The target is bacterial NADH-quinone oxidoreductase subunit C.

Target sequence: MDMAINKLQAQFPDEIVDVYEFRGDATVTVKPEKLVEICEFLRDDPETSFRYLSSVSGVDYHPASPRFAATYHLYSHQNRNRIALKAFCANDDAPALPSVVSVWSTADWHEREAYDLVGIKFSGHPDLRRILTPPECEGYHPLRKDYPQEGY

Starting binder sequence: ESRLMRVAKEKIEQVKREYPEFANSEFEIRELDDAVVVSIRNAPKNKLIFLVVRYDYDDDDDSIIAYLLILYRDKDGEAVKETHYFDVN

Computed backbone of the complex, before any changes:
Amino acid sequence: MDMAINKLQAQFPDEIVDVYEFRGDATVTVKPEKLVEICEFLRDDPETSFRYLSSVSGVDYHPASPRFAATYHLYSHQNRNRIALKAFCANDDAPALPSVVSVWSTADWHEREAYDLVGIKFSGHPDLRRILTPPECEGYHPLRKDYPQEGY
Amino acid sequence: ESRLMRVAKEKIEQVKREYPEFANSEFEIRELDDAVVVSIRNAPKNKLIFLVVRYDYDDDDDSIIAYLLILYRDKDGEAVKETHYFDVN
Repeated sequence: MDMAINKLQAQFPDEIVDVYEFRGDATVTVKPEKLVEICEFLRDDPETSFRYLSSVSGVDYHPASPRFAATYHLYSHQNRNRIALKAFCANDDAPALPSVVSVWSTADWHEREAYDLVGIKFSGHPDLRRILTPPECEGYHPLRKDYPQEGY
Repeated sequence: ESRLMRVAKEKIEQVKREYPEFANSEFEIRELDDAVVVSIRNAPKNKLIFLVVRYDYDDDDDSIIAYLLILYRDKDGEAVKETHYFDVN
């Protein structure tokens, strides 16, 4: 755990916004602009070897601003450890992040799920569309805090 | 019939057995290019429920992942996403 954080801080000193640790689990908040490079580093570095993306989850922090973030849950089979990355979207009215499909192909599905449920767009995703909610629900994202509970 | 659809039909029956509250629900199947998504309708109020059957993108032998996704708001109004995985052979 500490090894991955130390390498991130050494390799990307200007990109690390925050490090939060709780009961052995680390969440590293990074600036969004170099998200892909950070992910490539964590995947490819021989000692970190985070070759598995478990999930991408969108989060709505309404009424806070920045309002939207994505959390990326990574796993290293080699090290039997996990880390979370968090990146905030710069624009609350048009939330977007770079796609990490080029890093882990499973991001294809996870990013579509996060787009469908929370409404974060992933720049460079090959086929960003809703997968869970029906197409007539355009503009509707059920995990956003300002949608009414009765809409479920 | 695709392999994803065959697994989806099996998991629909498993969901009906393991979740008696869904036994009489309407199961609307949508076949995507790389997945089968089943909307479970007329289920407990104030929940959105999906069964997802898809290929595992991290597995070269086309392993299948199946899971139940349950969305709702808790007593404090916070959005909750629960994921319940099934074994697939």

All structures and outcomes here are computed predictions, not measurements.

## Candidate 1: R54E

Problem: The binder's R54 rests against W109 on a target helix. What does reversing its charge with R54E do?

Solution: Predicted binding is far weaker, and the starting design remains the incumbent. The new complex cannot be modelled reliably, so contacts offer no explanation, though a negative charge may be a poor partner for tryptophan's electron-rich ring.

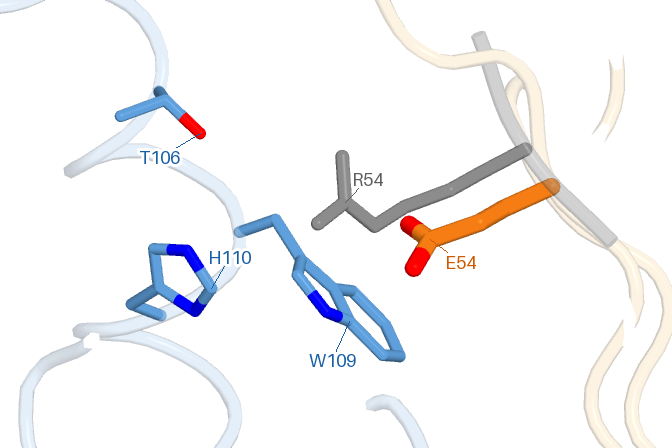
R54E near target T106, W109 and H110, with the old side chain gray, the new one orange and target residues blue. Each close-up shows one of several predicted models, with close polar atoms joined by dashes; only those that persist from model to model count as bonds in the text.

## Candidate 2: D58E

Problem: D58, in a binder loop, touches target Y52 and T106. Does lengthening it with D58E matter?

Solution: The modelled interaction is essentially unchanged, and the swap is set aside. E58 keeps both contacts and adds a hydrogen bond to the target's T106 backbone, apparently for little net gain.

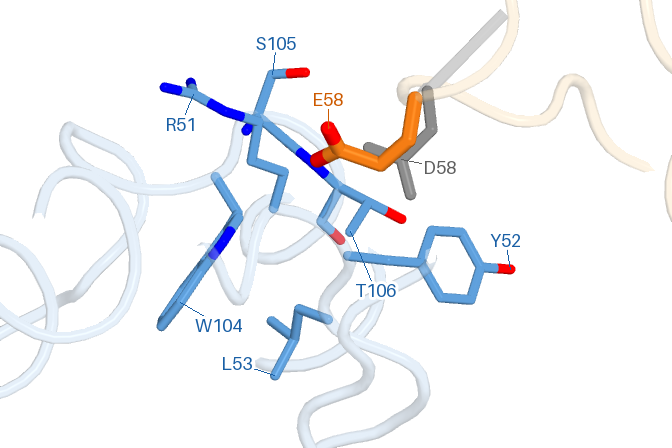
D58E beside target Y52, S105 and T106.

## Candidate 3: L32K, R54Y, D58E

Problem: Binder L32 touches target I131, R54 meets target W109, and D58 meets target Y52 and T106. How do L32K, R54Y and D58E fare together?

Solution: They are predicted to stabilize the complex, and this becomes the incumbent. K32 and Y54 keep the old partners, while E58 hydrogen-bonds to target S105 and T106. Binder R41 gains a salt bridge to target E136, and binder D56 a hydrogen bond to T106. Tyrosine's ring may suit W109, but no single swap can take the credit.

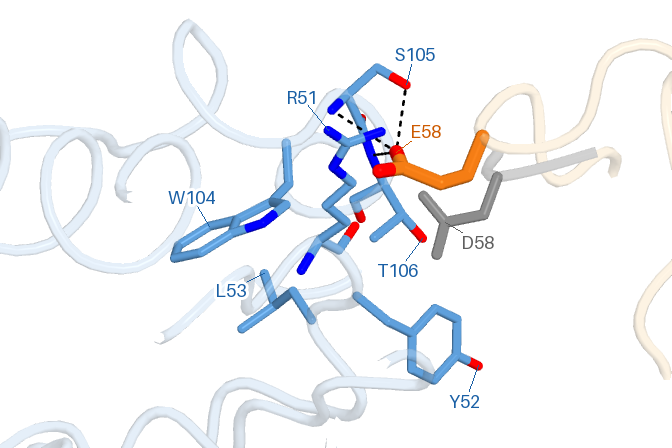
D58E, one of three swaps, near target Y52, S105 and T106.

## Candidate 4: L48Y, D56L, L71N

Problem: Binder L48 touches target P142 and Y152, D56 hydrogen-bonds to target T106, and L71 nestles against target L117, P142 and L143. What follows from L48Y, D56L and L71N?

Solution: The trio is expected to hurt badly and is dropped. Y48 adds contact with target G151, but L56 loses the hydrogen bond and N71 retains only L143. Putting a polar amide on a hydrophobic patch plausibly contributes.

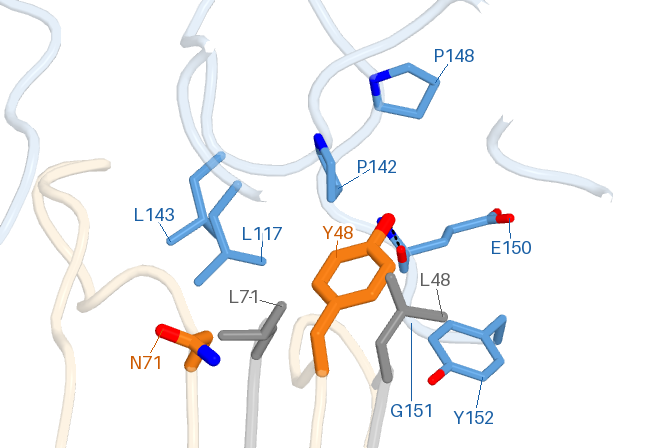
L48Y and L71N among target L117, P142, L143, G151 and Y152.

## Candidate 5: R30F, Y67R, K81L

Problem: Binder R30 hydrogen-bonds to the target's L132 backbone, and Y67 to target W109 and E113. Binder K81 forms a salt bridge with E113, hydrogen-bonds to target S57 and touches target L143. What do R30F, Y67R and K81L change?

Solution: The modelled interaction gets much weaker, so the incumbent stays. R67 pairs with E113, but F30 merely touches target P134 and P135, and L81 keeps only L143. One new salt bridge probably cannot replace the lost polar network.

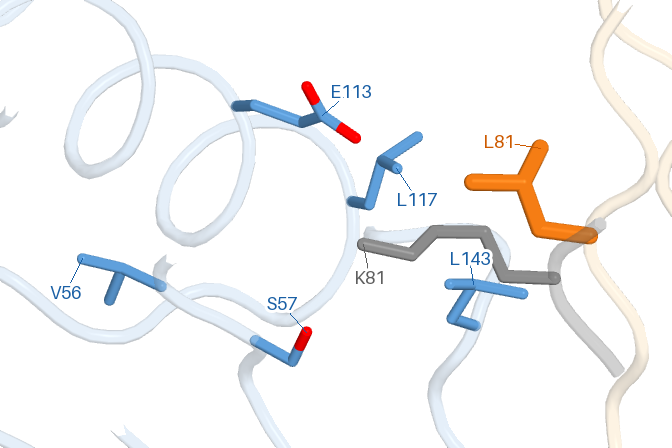
K81L near target S57, E113 and L143.

## Candidate 6: F50Q

Problem: Binder F50 lies along target loop residues L132, T133 and P134. What if F50Q replaces its ring with an amide?

Solution: Predicted binding holds steady, and the incumbent keeps F50. Q50 hydrogen-bonds to the L132 backbone while binder L48 picks up P134, which may offset the lost packing.

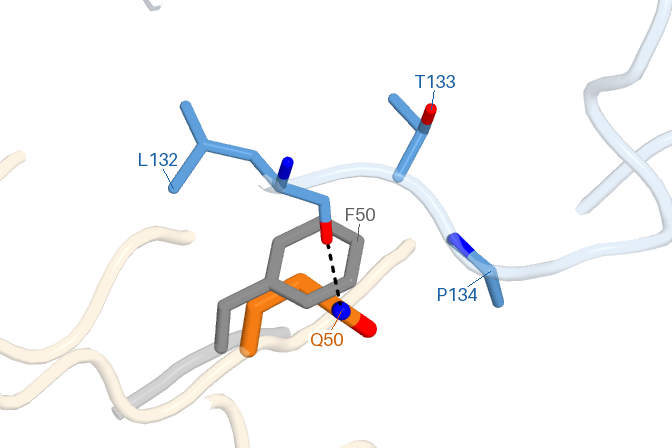
F50Q beside target L132, T133 and P134.

## Candidate 7: F50E

Problem: How does the same target loop respond when F50E trades that ring for an acid?

Solution: The swap is expected to neither help nor hurt, and is not kept. E50 only grazes the loop. A new hydrogen bond from binder R30 to the target's T133 backbone may compensate.

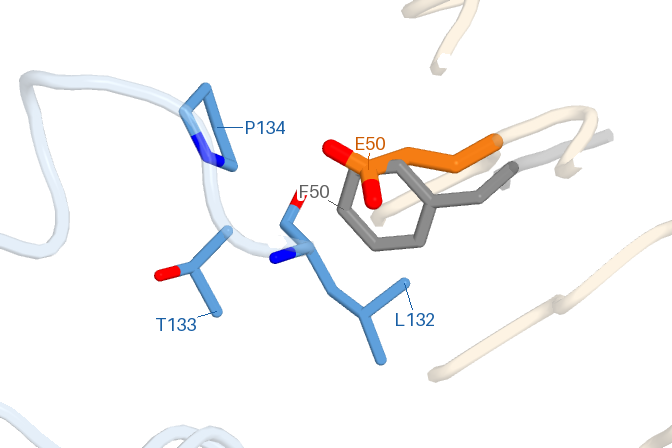
F50E beside target L132, T133 and P134.

## Candidate 8: F50D

Problem: What about F50D, which puts a shorter acid where the ring meets that loop?

Solution: This is predicted to destabilize the complex and is discarded. D50 leaves the loop to hydrogen-bond with target Y152. Since glutamate is tolerated, short reach is a likelier cause than charge alone.

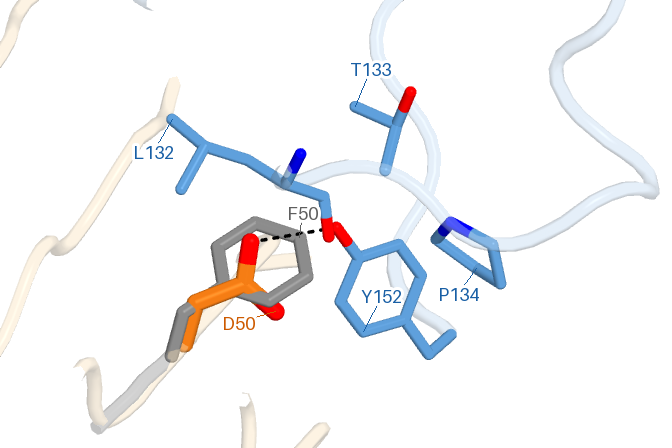
F50D with target L132, T133, P134 and Y152.

## Candidate 9: A79I

Problem: Binder A79 touches target L143. What does the extra hydrophobic bulk of A79I bring?

Solution: Predicted binding is weaker, so alanine stays. I79 finds no new partner, and binder F50 loses target P134. The branched side chain may nudge the binder out of position.

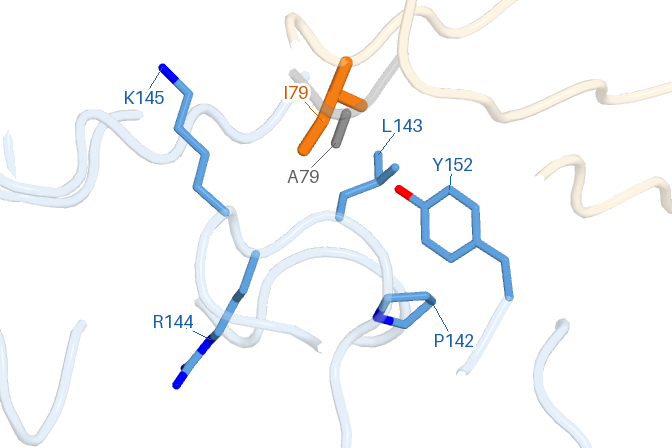
A79I near target P142, L143 and K145.

## Candidate 10: E78L

Problem: Binder E78 forms a salt bridge with target K145. What happens when E78L removes the charge?

Solution: The modelled interaction is about as strong as before, and the incumbent stands. L78 makes no lasting target contact. Either the bridge contributes little, or a new one between binder D33 and target R129 makes up for it.

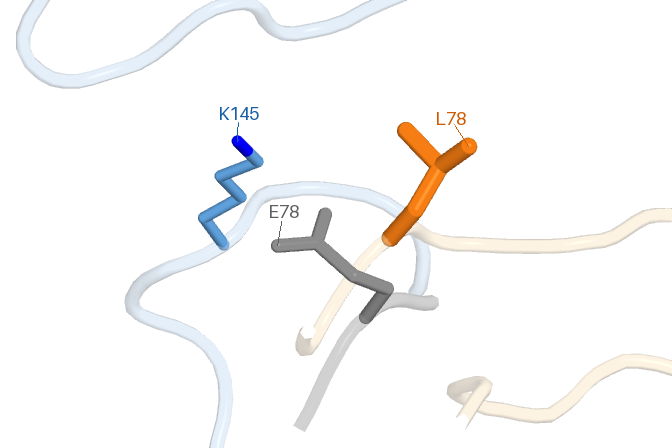
E78L near target K145.

## Candidate 11: K47H, Y67N, K81Y

Problem: Binder K47 grazes target Y152, Y67 hydrogen-bonds to target W109 and E113, and K81 engages target S57, E113 and L143. Where do K47H, Y67N and K81Y lead?

Solution: They are predicted to destabilize the complex greatly, and none is kept. H47 remains peripheral and N67 loses steady contact. Y81 touches target L117 and L143 and hydrogen-bonds to E113, but cannot form a salt bridge. As in candidate 5, disrupted bonding around E113 is a likely culprit.

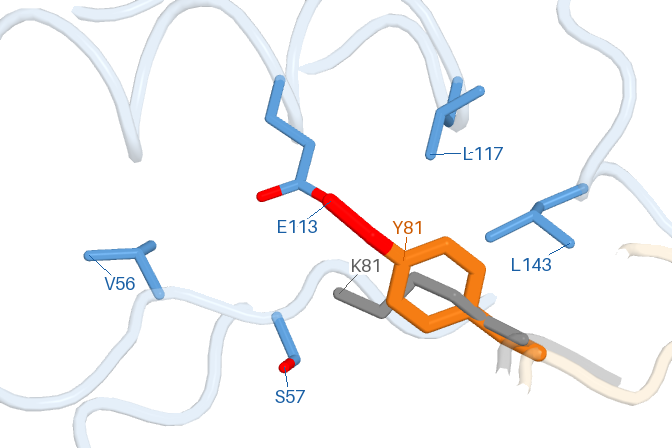
K81Y among target S57, E113, L117 and L143.

## Candidate 12: F50Y

Problem: Binder F50 still lies against target L132, T133 and P134. Does adding a hydroxyl with F50Y make a difference?

Solution: Predicted binding is stronger, making this the incumbent. Y50 touches only L132, and binder D33 pairs with target R129. That bridge also appears in candidates that bring no gain, so the contacts do not readily explain this one.

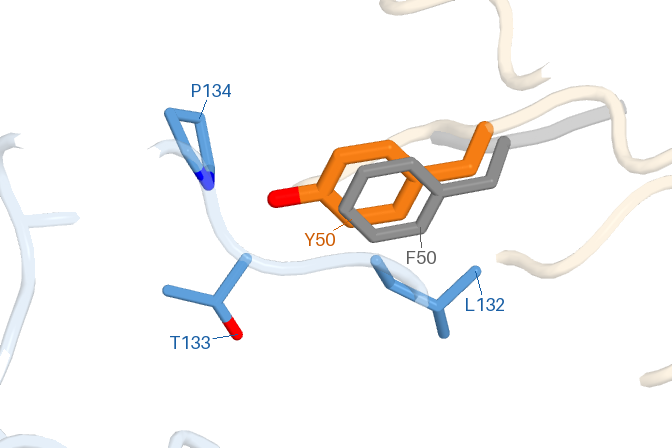
F50Y beside target L132, T133 and P134.

## Candidate 13: Y54I

Problem: Binder Y54 leans on target W109. How does Y54I, exchanging a ring for a branched chain, compare?

Solution: The swap is expected to hurt, and tyrosine stays. I54 touches target W109 and I131, but binder V52 loses its packing against W109, and binder Y67 its hydrogen bond to it. A flat group, as in tyrosine or arginine, may seat the tryptophan better.

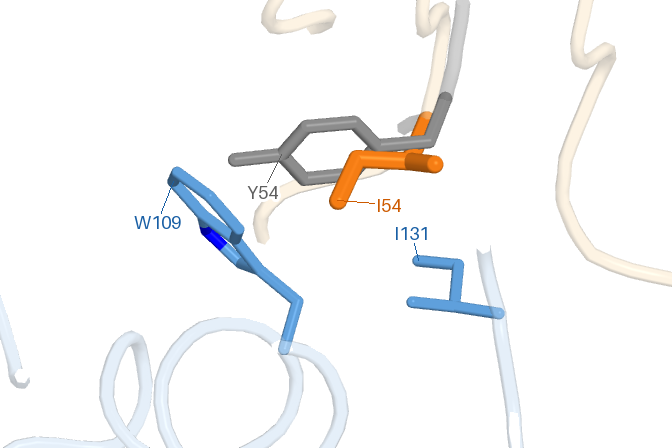
Y54I with target W109 and I131.

## Candidate 14: Y54R, E58D, A79P

Problem: Binder Y54 touches target W109, E58 hydrogen-bonds to the target's T106 backbone, and A79 meets target L143. What comes of two reversions, Y54R and E58D, plus A79P?

Solution: Predicted binding is about level, leaving the incumbent in place. R54 keeps W109, D58 has no lasting contact, and P79 adds target K145. Binder Y57 gains packing around W109, so gains and losses may cancel.

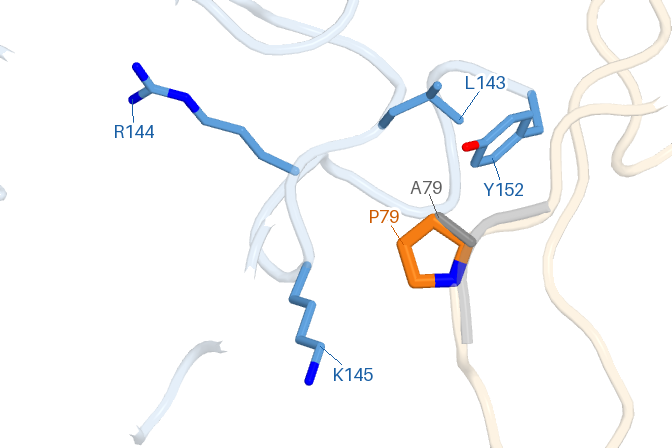
A79P near target L143, R144 and K145.

## Candidate 15: L48M

Problem: Binder L48 now sits against target Y147 and Y152. What does L48M, with its more flexible chain, do?

Solution: The modelled interaction gets weaker, so leucine stays. M48 keeps both tyrosines and reaches target P142, which binder L71 loses. Methionine may simply displace a neighbor while costing more to hold still.

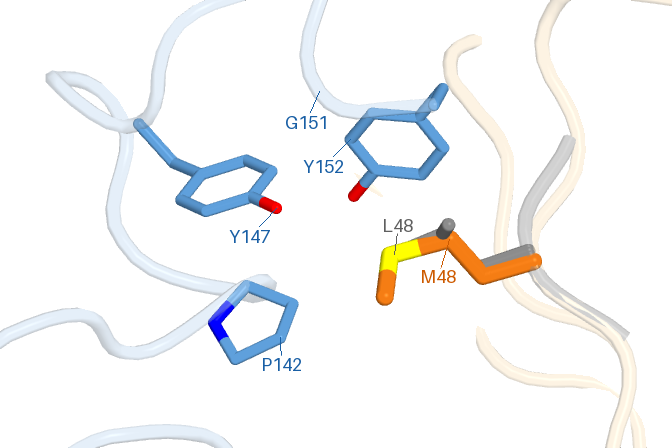
L48M among target P142, Y147 and Y152.

## Candidate 16: Y50F, A79P, V80R

Problem: Binder Y50 touches target L132, while A79 meets target L143 and V80 just brushes it. What is the effect of Y50F, A79P and V80R?

Solution: The complex's predicted stability hardly moves, and the incumbent holds. F50 keeps L132, P79 adds target K145, and R80 stays marginal. The other swaps may offset the lost hydroxyl, but their effects cannot be separated.

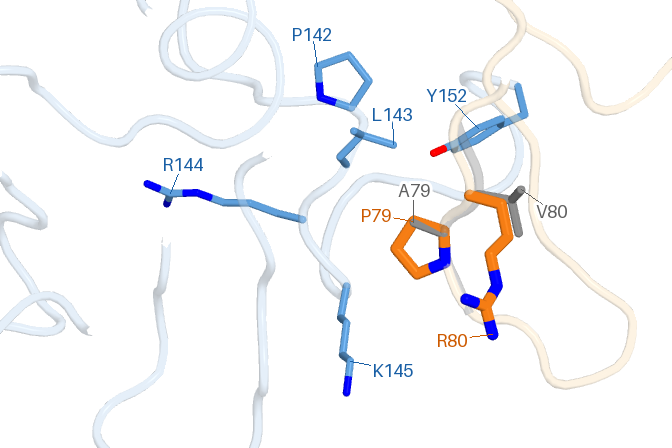
A79P and V80R near target L143 and K145.

## What the target wants

The overall best is candidate 12, carrying L32K, F50Y, R54Y and D58E. Its predicted binding is far stronger than the starting design's.

Final binder sequence: ESRLMRVAKEKIEQVKREYPEFANSEFEIREKDDAVVVSIRNAPKNKLIYLVVYYDYEDDDDSIIAYLLILYRDKDGEAVKETHYFDVN

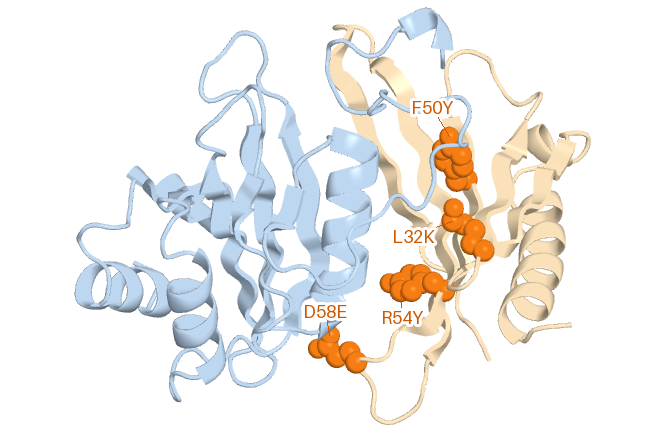
The final complex, with the target pale blue, the binder pale orange and changed side chains as orange spheres.

The predictions favor a binder that surrounds target W109 with A35, V52 and a flat side chain at 54, tyrosine or possibly arginine. They also favor binder Y67 and K81 as polar partners for target E113, and L71 against the target's hydrophobic L117, P142 and L143, although that evidence comes from combined swaps.

Along the target's loops, the preferred binder residues are leucine at 48, tyrosine at 50 and a compact residue at 79. Position 58 accepts either acid, and the charge at 78 appears dispensable.

The predictions argue against glutamate or isoleucine at 54, aspartate at 50, methionine at 48, isoleucine at 79, and dismantling the polar network around target E113.